# A minibinder against a 4-fold beta flower domain

The target was a 4-fold beta flower domain-containing protein from Actinomycetes.

Target sequence: MSSYLFDMSGEVIAFRRSWADPHVFDARGDWIGWFPWDDNNAVDPDGHYLGTVVDDRLVRRNDWYDRPCTAPPPEPDTARPTGRPPTPHNFPNSFAYDDAHLQHLT

Starting binder: MTPEEILARLQRIREGIEAMKDAAFDEVERLLAAGEYAEARRVKERYWEPLVRLSKANGKLQVAVFREIYPNQ

Co-folded model of the target and the binder:
Amino acid sequence: MSSYLFDMSGEVIAFRRSWADPHVFDARGDWIGWFPWDDNNAVDPDGHYLGTVVDDRLVRRNDWYDRPCTAPPPEPDTARPTGRPPTPHNFPNSFAYDDAHLQHLT
Amino acid sequence: MTPEEILARLQRIREGIEAMKDAAFDEVERLLAAGEYAEARRVKERYWEPLVRLSKANGKLQVAVFREIYPNQ
């Protein structure tokens, strides 16, 4: 079952095919990133910071720092989300986070 | 020193910077919860923000050293 990711306002912007999926897909199902480290920080296919998963949000840390990153994995097939997006959890504002800016969103 | 040893030292330095940054963050959060907004702002600006800048600078060095070790990545 898909794990939906929301922006800070509670709008769906991305999903993972499952909770442990190493890949992130946009709402259209196109691959937009992956987790190269053993934590919640994601990069895009070019290795640039995409965002950080905090609870049910994909947000940007304004204290992010560049980290060595290996080459990306092979691109997965386009995915289709399953189920319905749940109601997003309450997400308290913090001065350390901003909204993620996904490049192909307009 | 080899690039691998330099990278390992940079990683240990970042652990120290991050620990201090996290302590500053916790103090800001504590002050905000206590309603001490002016002091929270001073701690954030005086300590947290410079530590964030140090962490970012350390990260850029790590990437540069990493590319020396793995030039085709």

Every structure and outcome described here was computed, not measured in an assay.

## The target loop from Asn62 to Ala71

Introducing Ser55→Ala + Phe66→Leu into the starting binder brought a large decline in predicted binding. On the binder's second helix, Ser55 had only grazed target Tyr65, while Phe66 had rested against target Pro68 and Cys69. The variant could not be placed reliably. Aromatic rings pair well with proline, so leucine may have been a poor substitute, but neither substitution was tested alone.

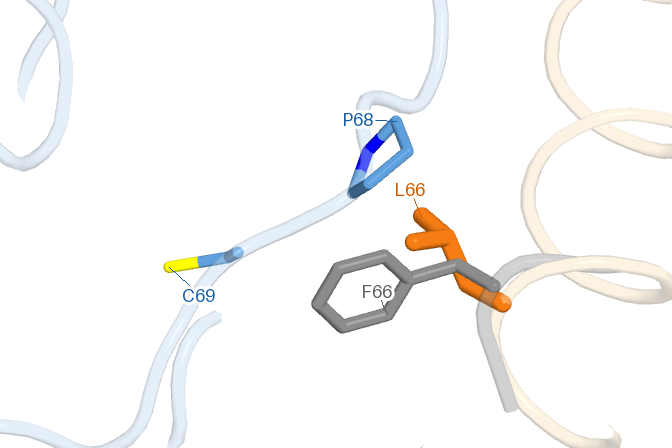
Phe66→Leu overlaid on the earlier pose beside target Pro68 and Cys69, with the old side chain gray, the new one orange and target residues blue. Here and below, any dashes link polar atoms that lie close in one sampled model; some don't hold up in repeat predictions, and the text doesn't count them.

What Lys56→Met produced was weaker predicted binding. Lys56, on the second helix, had hydrogen-bonded to the backbone of target Asn62 and Trp64 and lain along target Asp63 through Tyr65. No dependable complex emerged with methionine, which has a similar shape but no donor group, suggesting that those bonds mattered.

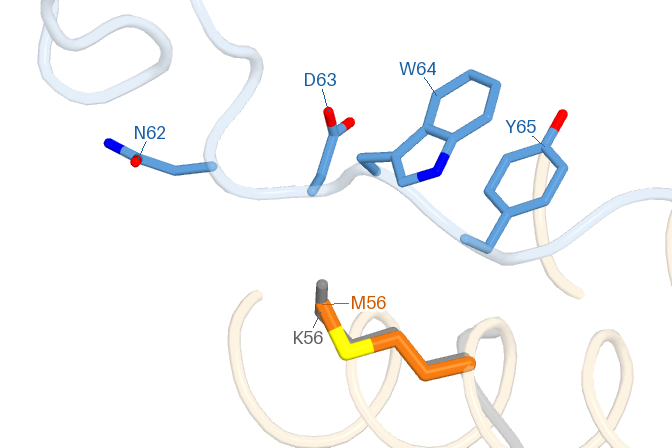
Lys56→Met beside target Asn62, Asp63, Trp64 and Tyr65.

With Lys44→Glu + Phe66→Gln in place, the current lead, still the starting design, remained by far the better predicted binder. Lys44, on the second helix, had touched target Phe95. The step reversed that residue's charge and removed the ring from target Pro68, possibly disturbing both ends of the interface, although the new contacts were uncertain.

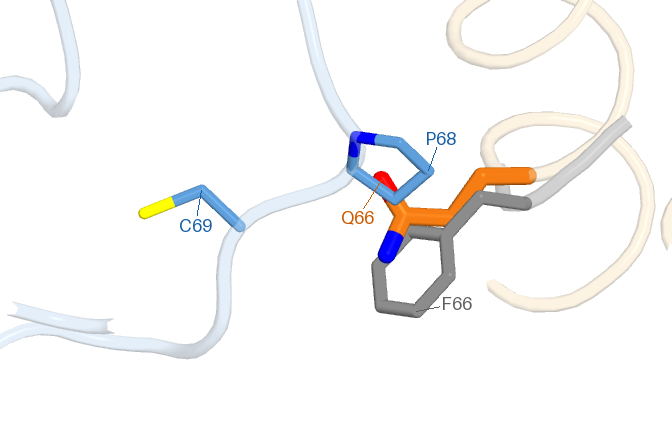
Phe66→Gln beside target Pro68 and Cys69.

Introducing Lys21→Arg + Phe25→Asp gave a steep fall in predicted binding. On the first helix, Lys21 had formed a salt bridge with target Asp63, close to target Arg61, and Phe25 had covered target Phe95 and Ala96. The variant found no convincing fit. Placing a carboxylate against nonpolar residues was probably costly, though the bulkier arginine may have contributed.

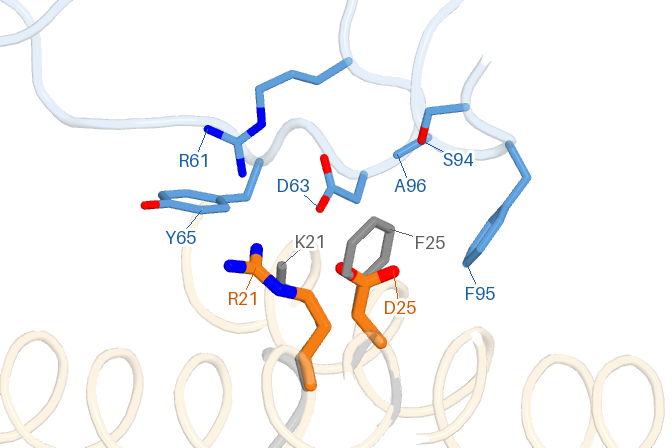
Lys21→Arg + Phe25→Asp overlaid on the earlier pose, near target Arg61, Asp63, Phe95 and Ala96.

Gln73→Leu produced essentially unaltered predicted binding and was not kept. The binder's terminal glutamine had brushed target Cys69, Thr70 and Ala71, whereas leucine brushed only Ala71. A hydrogen bond from binder Arg14 to the backbone of target Asp66 also disappeared, apparently at little cost.

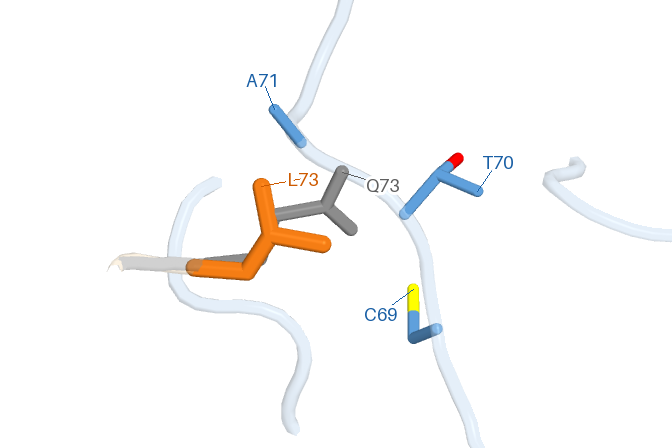
Gln73→Leu beside target Cys69, Thr70 and Ala71.

When Lys56→Tyr + Phe66→Tyr went ahead, the current lead was predicted to bind far better than the variant. The step removed the amine that had bonded to the target backbone and added a hydroxyl to the ring beside target Pro68. No trustworthy arrangement resulted. The earlier methionine result made the loss of Lys56 a plausible cause.

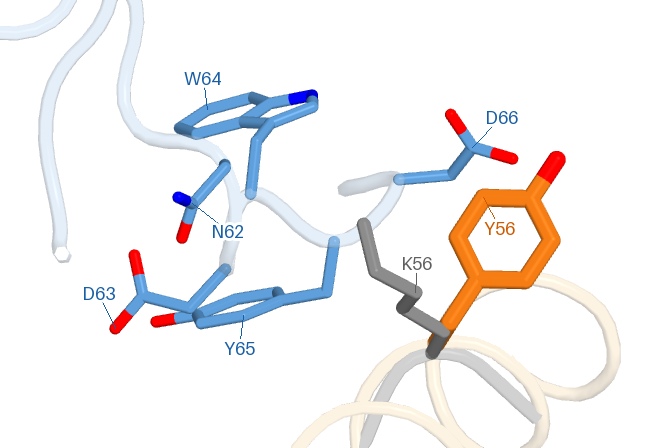
Lys56→Tyr overlaid on the earlier pose, beside target Asn62 through Asp66.

## The target's Phe95 and Pro68 patches

Introducing Phe25→His improved predicted binding, and this variant became the current lead. Phenylalanine had touched target Phe95 and Ala96, while histidine kept only Phe95. Nearby, binder Glu29 gained a hydrogen bond to target Ser94, and binder Leu32 lost contact with Phe95. The smaller, more polar ring may have preserved aromatic packing while letting the new bond form.

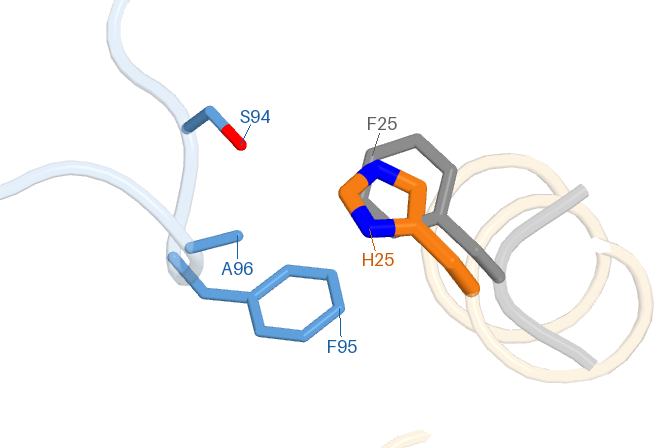
Phe25→His beside target Ser94, Phe95 and Ala96.

What Glu18→Gln + Phe66→Trp produced was much weaker predicted binding. Glu18, on the first helix, had lain against target Tyr65, and Phe66 against target Pro68. The variant's placement was unresolved. The lost charge, the larger ring or both could have been responsible.

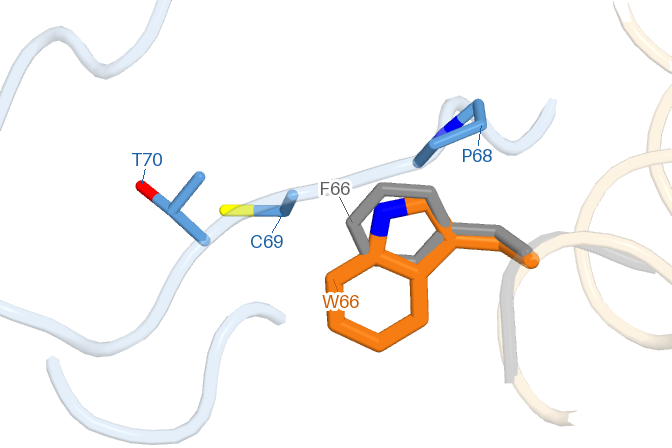
Phe66→Trp overlaid on the earlier pose, beside target Pro68, Cys69 and Thr70.

With His25→Phe + Ala33→Glu in place, the current lead remained the better predicted binder. Phenylalanine regained target Ala96, but the bond between binder Glu29 and target Ser94 was lost. Position 33, on the first helix, made no lasting target contact in either form, which made the reversion the likelier cause.

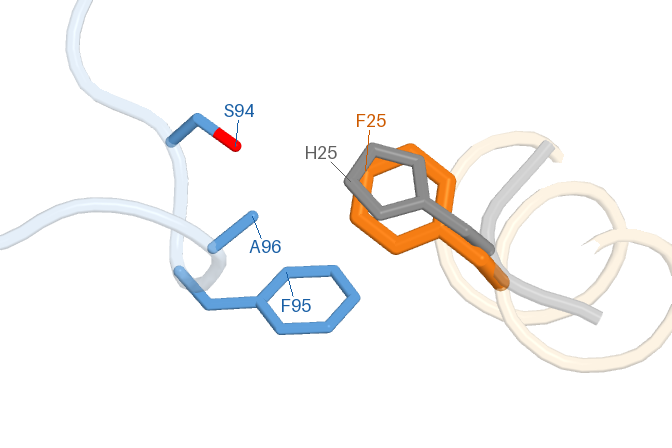
His25→Phe beside target Ser94, Phe95 and Ala96.

Introducing Arg14→Lys + His25→Phe lowered predicted binding. Arg14, on the first helix, had touched target Tyr65 and sat near the like-charged target Arg67. Lysine avoided that pairing and added a hydrogen bond to Tyr65, while Phe25 again reached target Ala96. However, binder Glu29 lost target Ser94 and Phe95, and binder Trp48 lost target Asp63. These losses seemed to outweigh the gains.

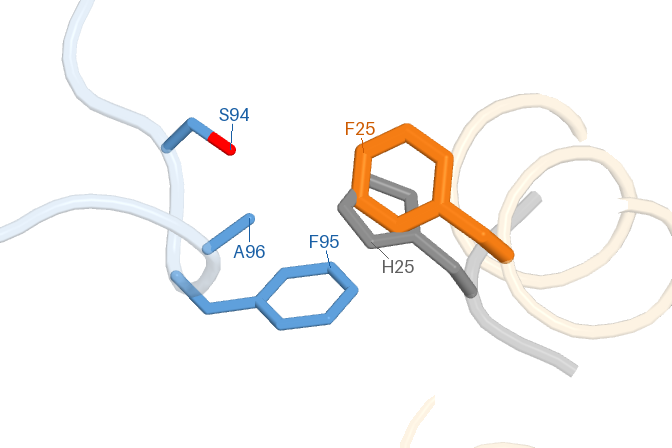
His25→Phe with target Ser94, Phe95 and Ala96.

When Leu7→Met + Val63→Ala went ahead, the variant fell far short of the current lead in predicted binding. Leu7, on the first helix, had scarcely reached target Pro68, whereas Val63, on the second, had nestled against target Asp66, Arg67 and Pro68. No reliable complex was obtained. Trimming valine may have removed useful packing, though its effect was not isolated.

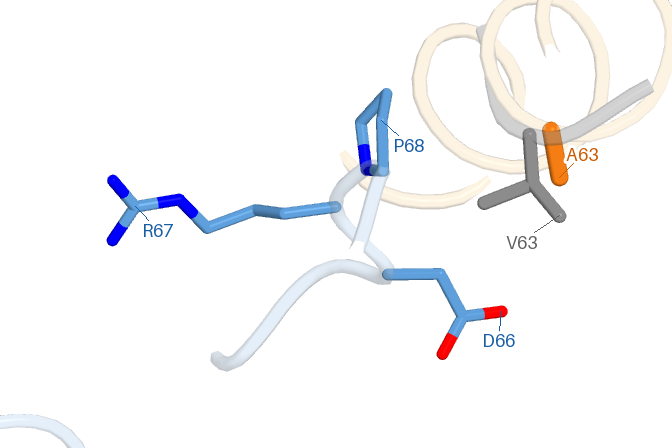
Val63→Ala overlaid on the earlier pose, beside target Asp66, Arg67 and Pro68.

## Around target Tyr65

What Arg14→Gln + Glu49→Asp produced was tighter predicted binding, and both substitutions passed into the current lead. Glutamine kept the contact with target Tyr65 without holding a positive charge near target Arg67. Position 49, on the second helix, had no persistent target contact before or after. Binder Lys21 gained a hydrogen bond to the backbone of target Asp63, and binder Trp48 reached target Ala96, although binder Glu18 now lay near the like-charged Asp63. Relief of repulsion at position 14 was a plausible explanation, but an indirect effect of Asp49 could not be excluded.

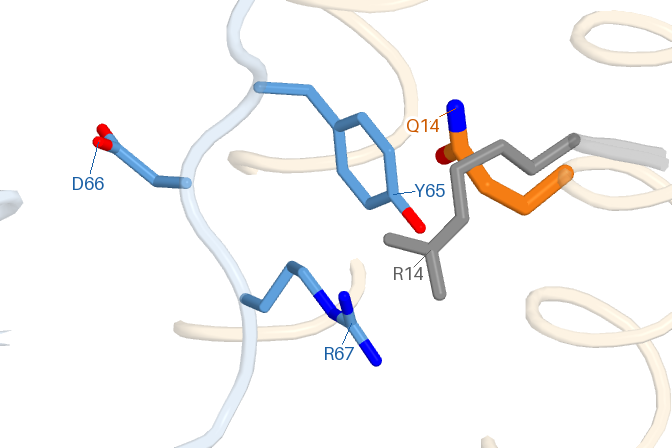
Arg14→Gln beside target Tyr65, Asp66 and Arg67.

Introducing Lys56→Arg brought no real shift in predicted binding, so the current lead kept lysine. Lysine had touched target Asp63 and bonded to the backbone of target Trp64. Arginine bonded to the backbones of target Asn62 and Trp64 and leaned on target Tyr65. Unlike methionine, it remained a charged donor, which probably explained why it was tolerated.

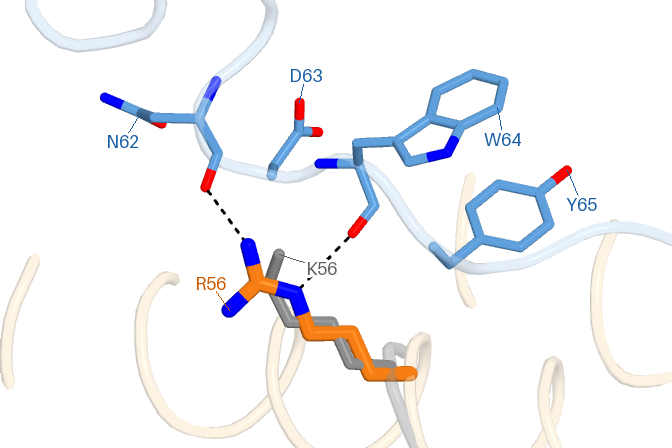
Lys56→Arg beside target Asn62, Asp63, Trp64 and Tyr65.

Gln62→Met + Phe66→Tyr produced about the same predicted binding and was set aside. On the second helix, Met62 retained glutamine's contact with target Pro68 and added target Tyr65. Tyr66 kept Pro68 but lost target Cys69, and binder Val63 slipped off Pro68. Gains and losses may have cancelled, and tyrosine was acceptable at position 66 in at least this combination.

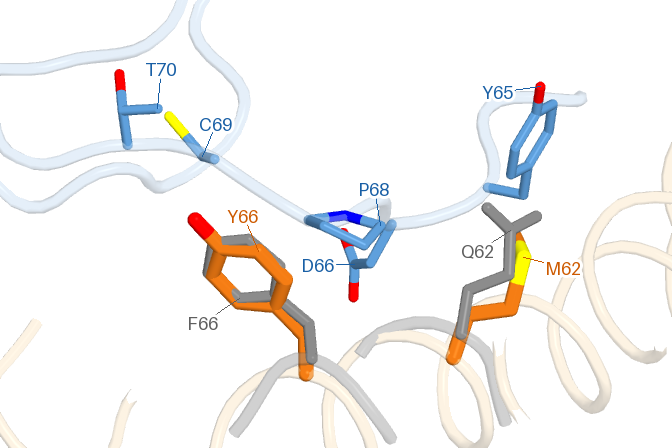
Gln62→Met + Phe66→Tyr near target Tyr65, Pro68 and Cys69.

## Between target Asp63 and Phe95

With Val28→Tyr + Trp48→Phe in place, the current lead stayed ahead in predicted binding. Both positions, one on each helix, still touched target Phe95, but Phe48 lacked tryptophan's contacts with target Asp63 and Ala96. Binder Glu18 also lost a salt bridge to target Arg61, while binder Glu29 and Val63 parted from target Phe95 and Pro68, respectively. The smaller ring may have failed to span the two target loops, or the bulky Tyr28 may have shifted the fit.

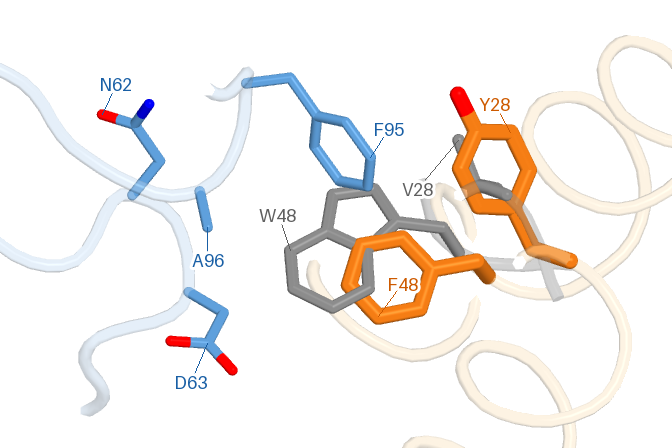
Val28→Tyr + Trp48→Phe beside target Asn62, Asp63, Phe95 and Ala96.

Introducing Trp48→Met + Gln62→Tyr caused a large drop in predicted binding. The step replaced the broad ring linking target Asp63, Phe95 and Ala96 with a flexible chain, and enlarged a residue that had touched target Pro68. The new contacts could not be established. The result again suggested a role for Trp48 without isolating it.

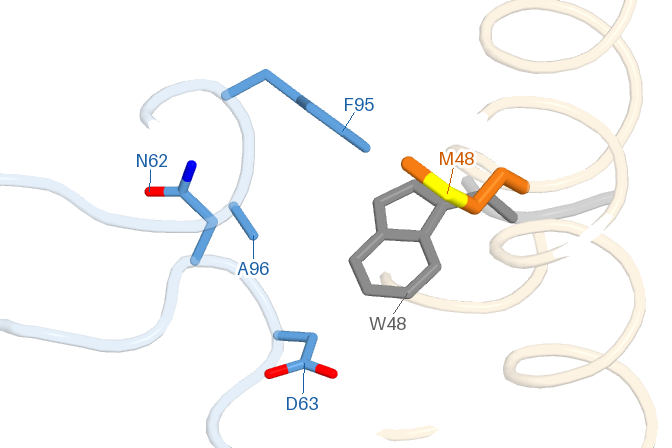
Trp48→Met beside target Asn62, Asp63, Phe95 and Ala96.

What His25→Phe alone produced was little change in predicted binding, and the current lead kept histidine. Phenylalanine added target Ala96 to the contact with target Phe95, while binder Val63 lost target Pro68 and binder Phe66 lost target Cys69. Unlike the earlier reversions, this one did not cost binder Glu29 its bond to target Ser94. Histidine's advantage thus appeared to depend on the surrounding sequence.

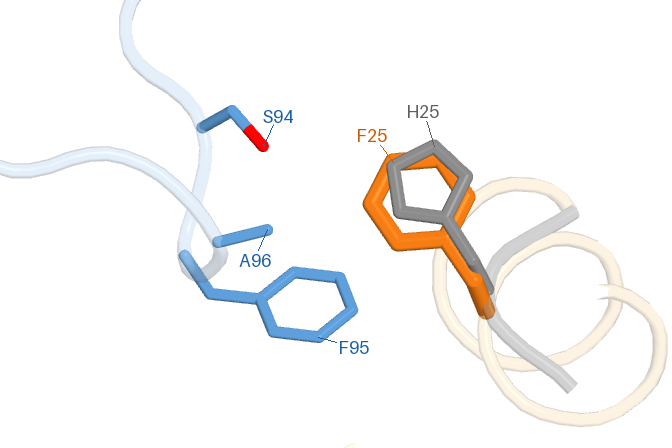
His25→Phe next to target Ser94, Phe95 and Ala96.

When Leu7→Lys + Lys21→Tyr went ahead, the current lead remained much the better predicted binder. Position 7 lost its faint contact with target Pro68. Tyr21 still touched target Asp63, but without lysine's salt bridge or backbone hydrogen bond, and binder Asp22 now sat near that same acidic residue. Binder Glu18 exchanged its salt bridge with target Arg61 for a hydrogen bond to target Tyr65, and binder Trp48 traded target Ala96 for Asn62. Disrupted charge pairing was the likeliest explanation, although Lys7 may have contributed.

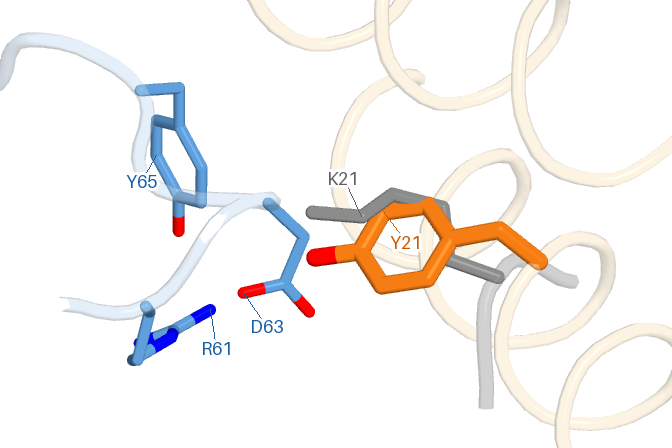
Lys21→Tyr beside target Arg61, Asp63 and Tyr65.

Introducing Asp26→Ala + Lys56→Arg improved predicted binding, and both substitutions were kept. Arg56 retained lysine's contact with target Asp63 and its backbone bond to target Trp64, adding a backbone bond to target Asn62 and contact with target Tyr65. Position 26, on the first helix, never steadily touched the target. Its neighbour His25, however, gained a hydrogen bond to target Ser94 and contacts with target Ala96 and Tyr97, while binder Val63 lost target Pro68. Since arginine alone had been neutral, Ala26 appeared to make the difference, by itself or together with Arg56. Alanine favors helices more than aspartate does and may have helped seat His25.

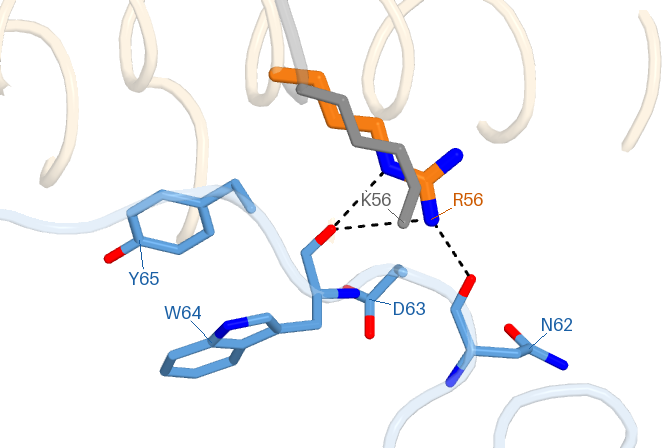
Lys56→Arg with target Asn62, Asp63, Trp64 and Tyr65.

## The whole interface

The best design carried Arg14→Gln + Phe25→His + Asp26→Ala + Glu49→Asp + Lys56→Arg. It formed a confidently modelled interface and was predicted to bind far better than the starting design.

Final binder: MTPEEILARLQRIQEGIEAMKDAAHAEVERLLAAGEYAEARRVKERYWDPLVRLSRANGKLQVAVFREIYPNQ

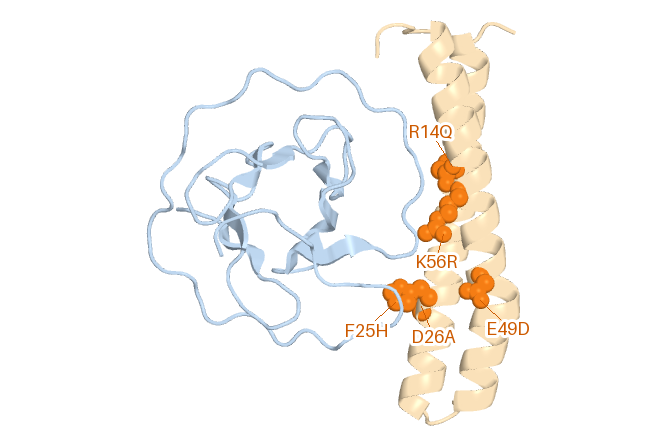
The final complex, with the target pale blue, the binder pale orange and the side chains that differ from the start as orange spheres.

The predictions favored a binder that engaged two target loops at once. Around target Asp63, they favored positively charged donors: lysine at binder position 21 for the salt bridge, and lysine or arginine at 56 for the target backbone. Binder Glu18 paired with target Arg61, and the neutral binder Gln14 met target Tyr65 without opposing target Arg67.

Around target Phe95, the preferred binder surface combined a broad Trp48 with Val28, Lys44 and a ring at position 25. Histidine matched or bettered phenylalanine there and, like binder Glu29, could hydrogen-bond to target Ser94, as it did with alanine beside it. Along target Asp66 to Cys69, the predictions favored packing from binder Gln62, Val63 and Phe66, with Met62 and Tyr66 tolerated as a pair.

The clearest thing to avoid was removing the charged donor at binder position 56. The predictions also disfavored variants with aspartate at 25, tyrosine at 21, smaller residues at 48 or 63, or leucine, glutamine or tryptophan at 66, although each of these was tried only alongside another substitution.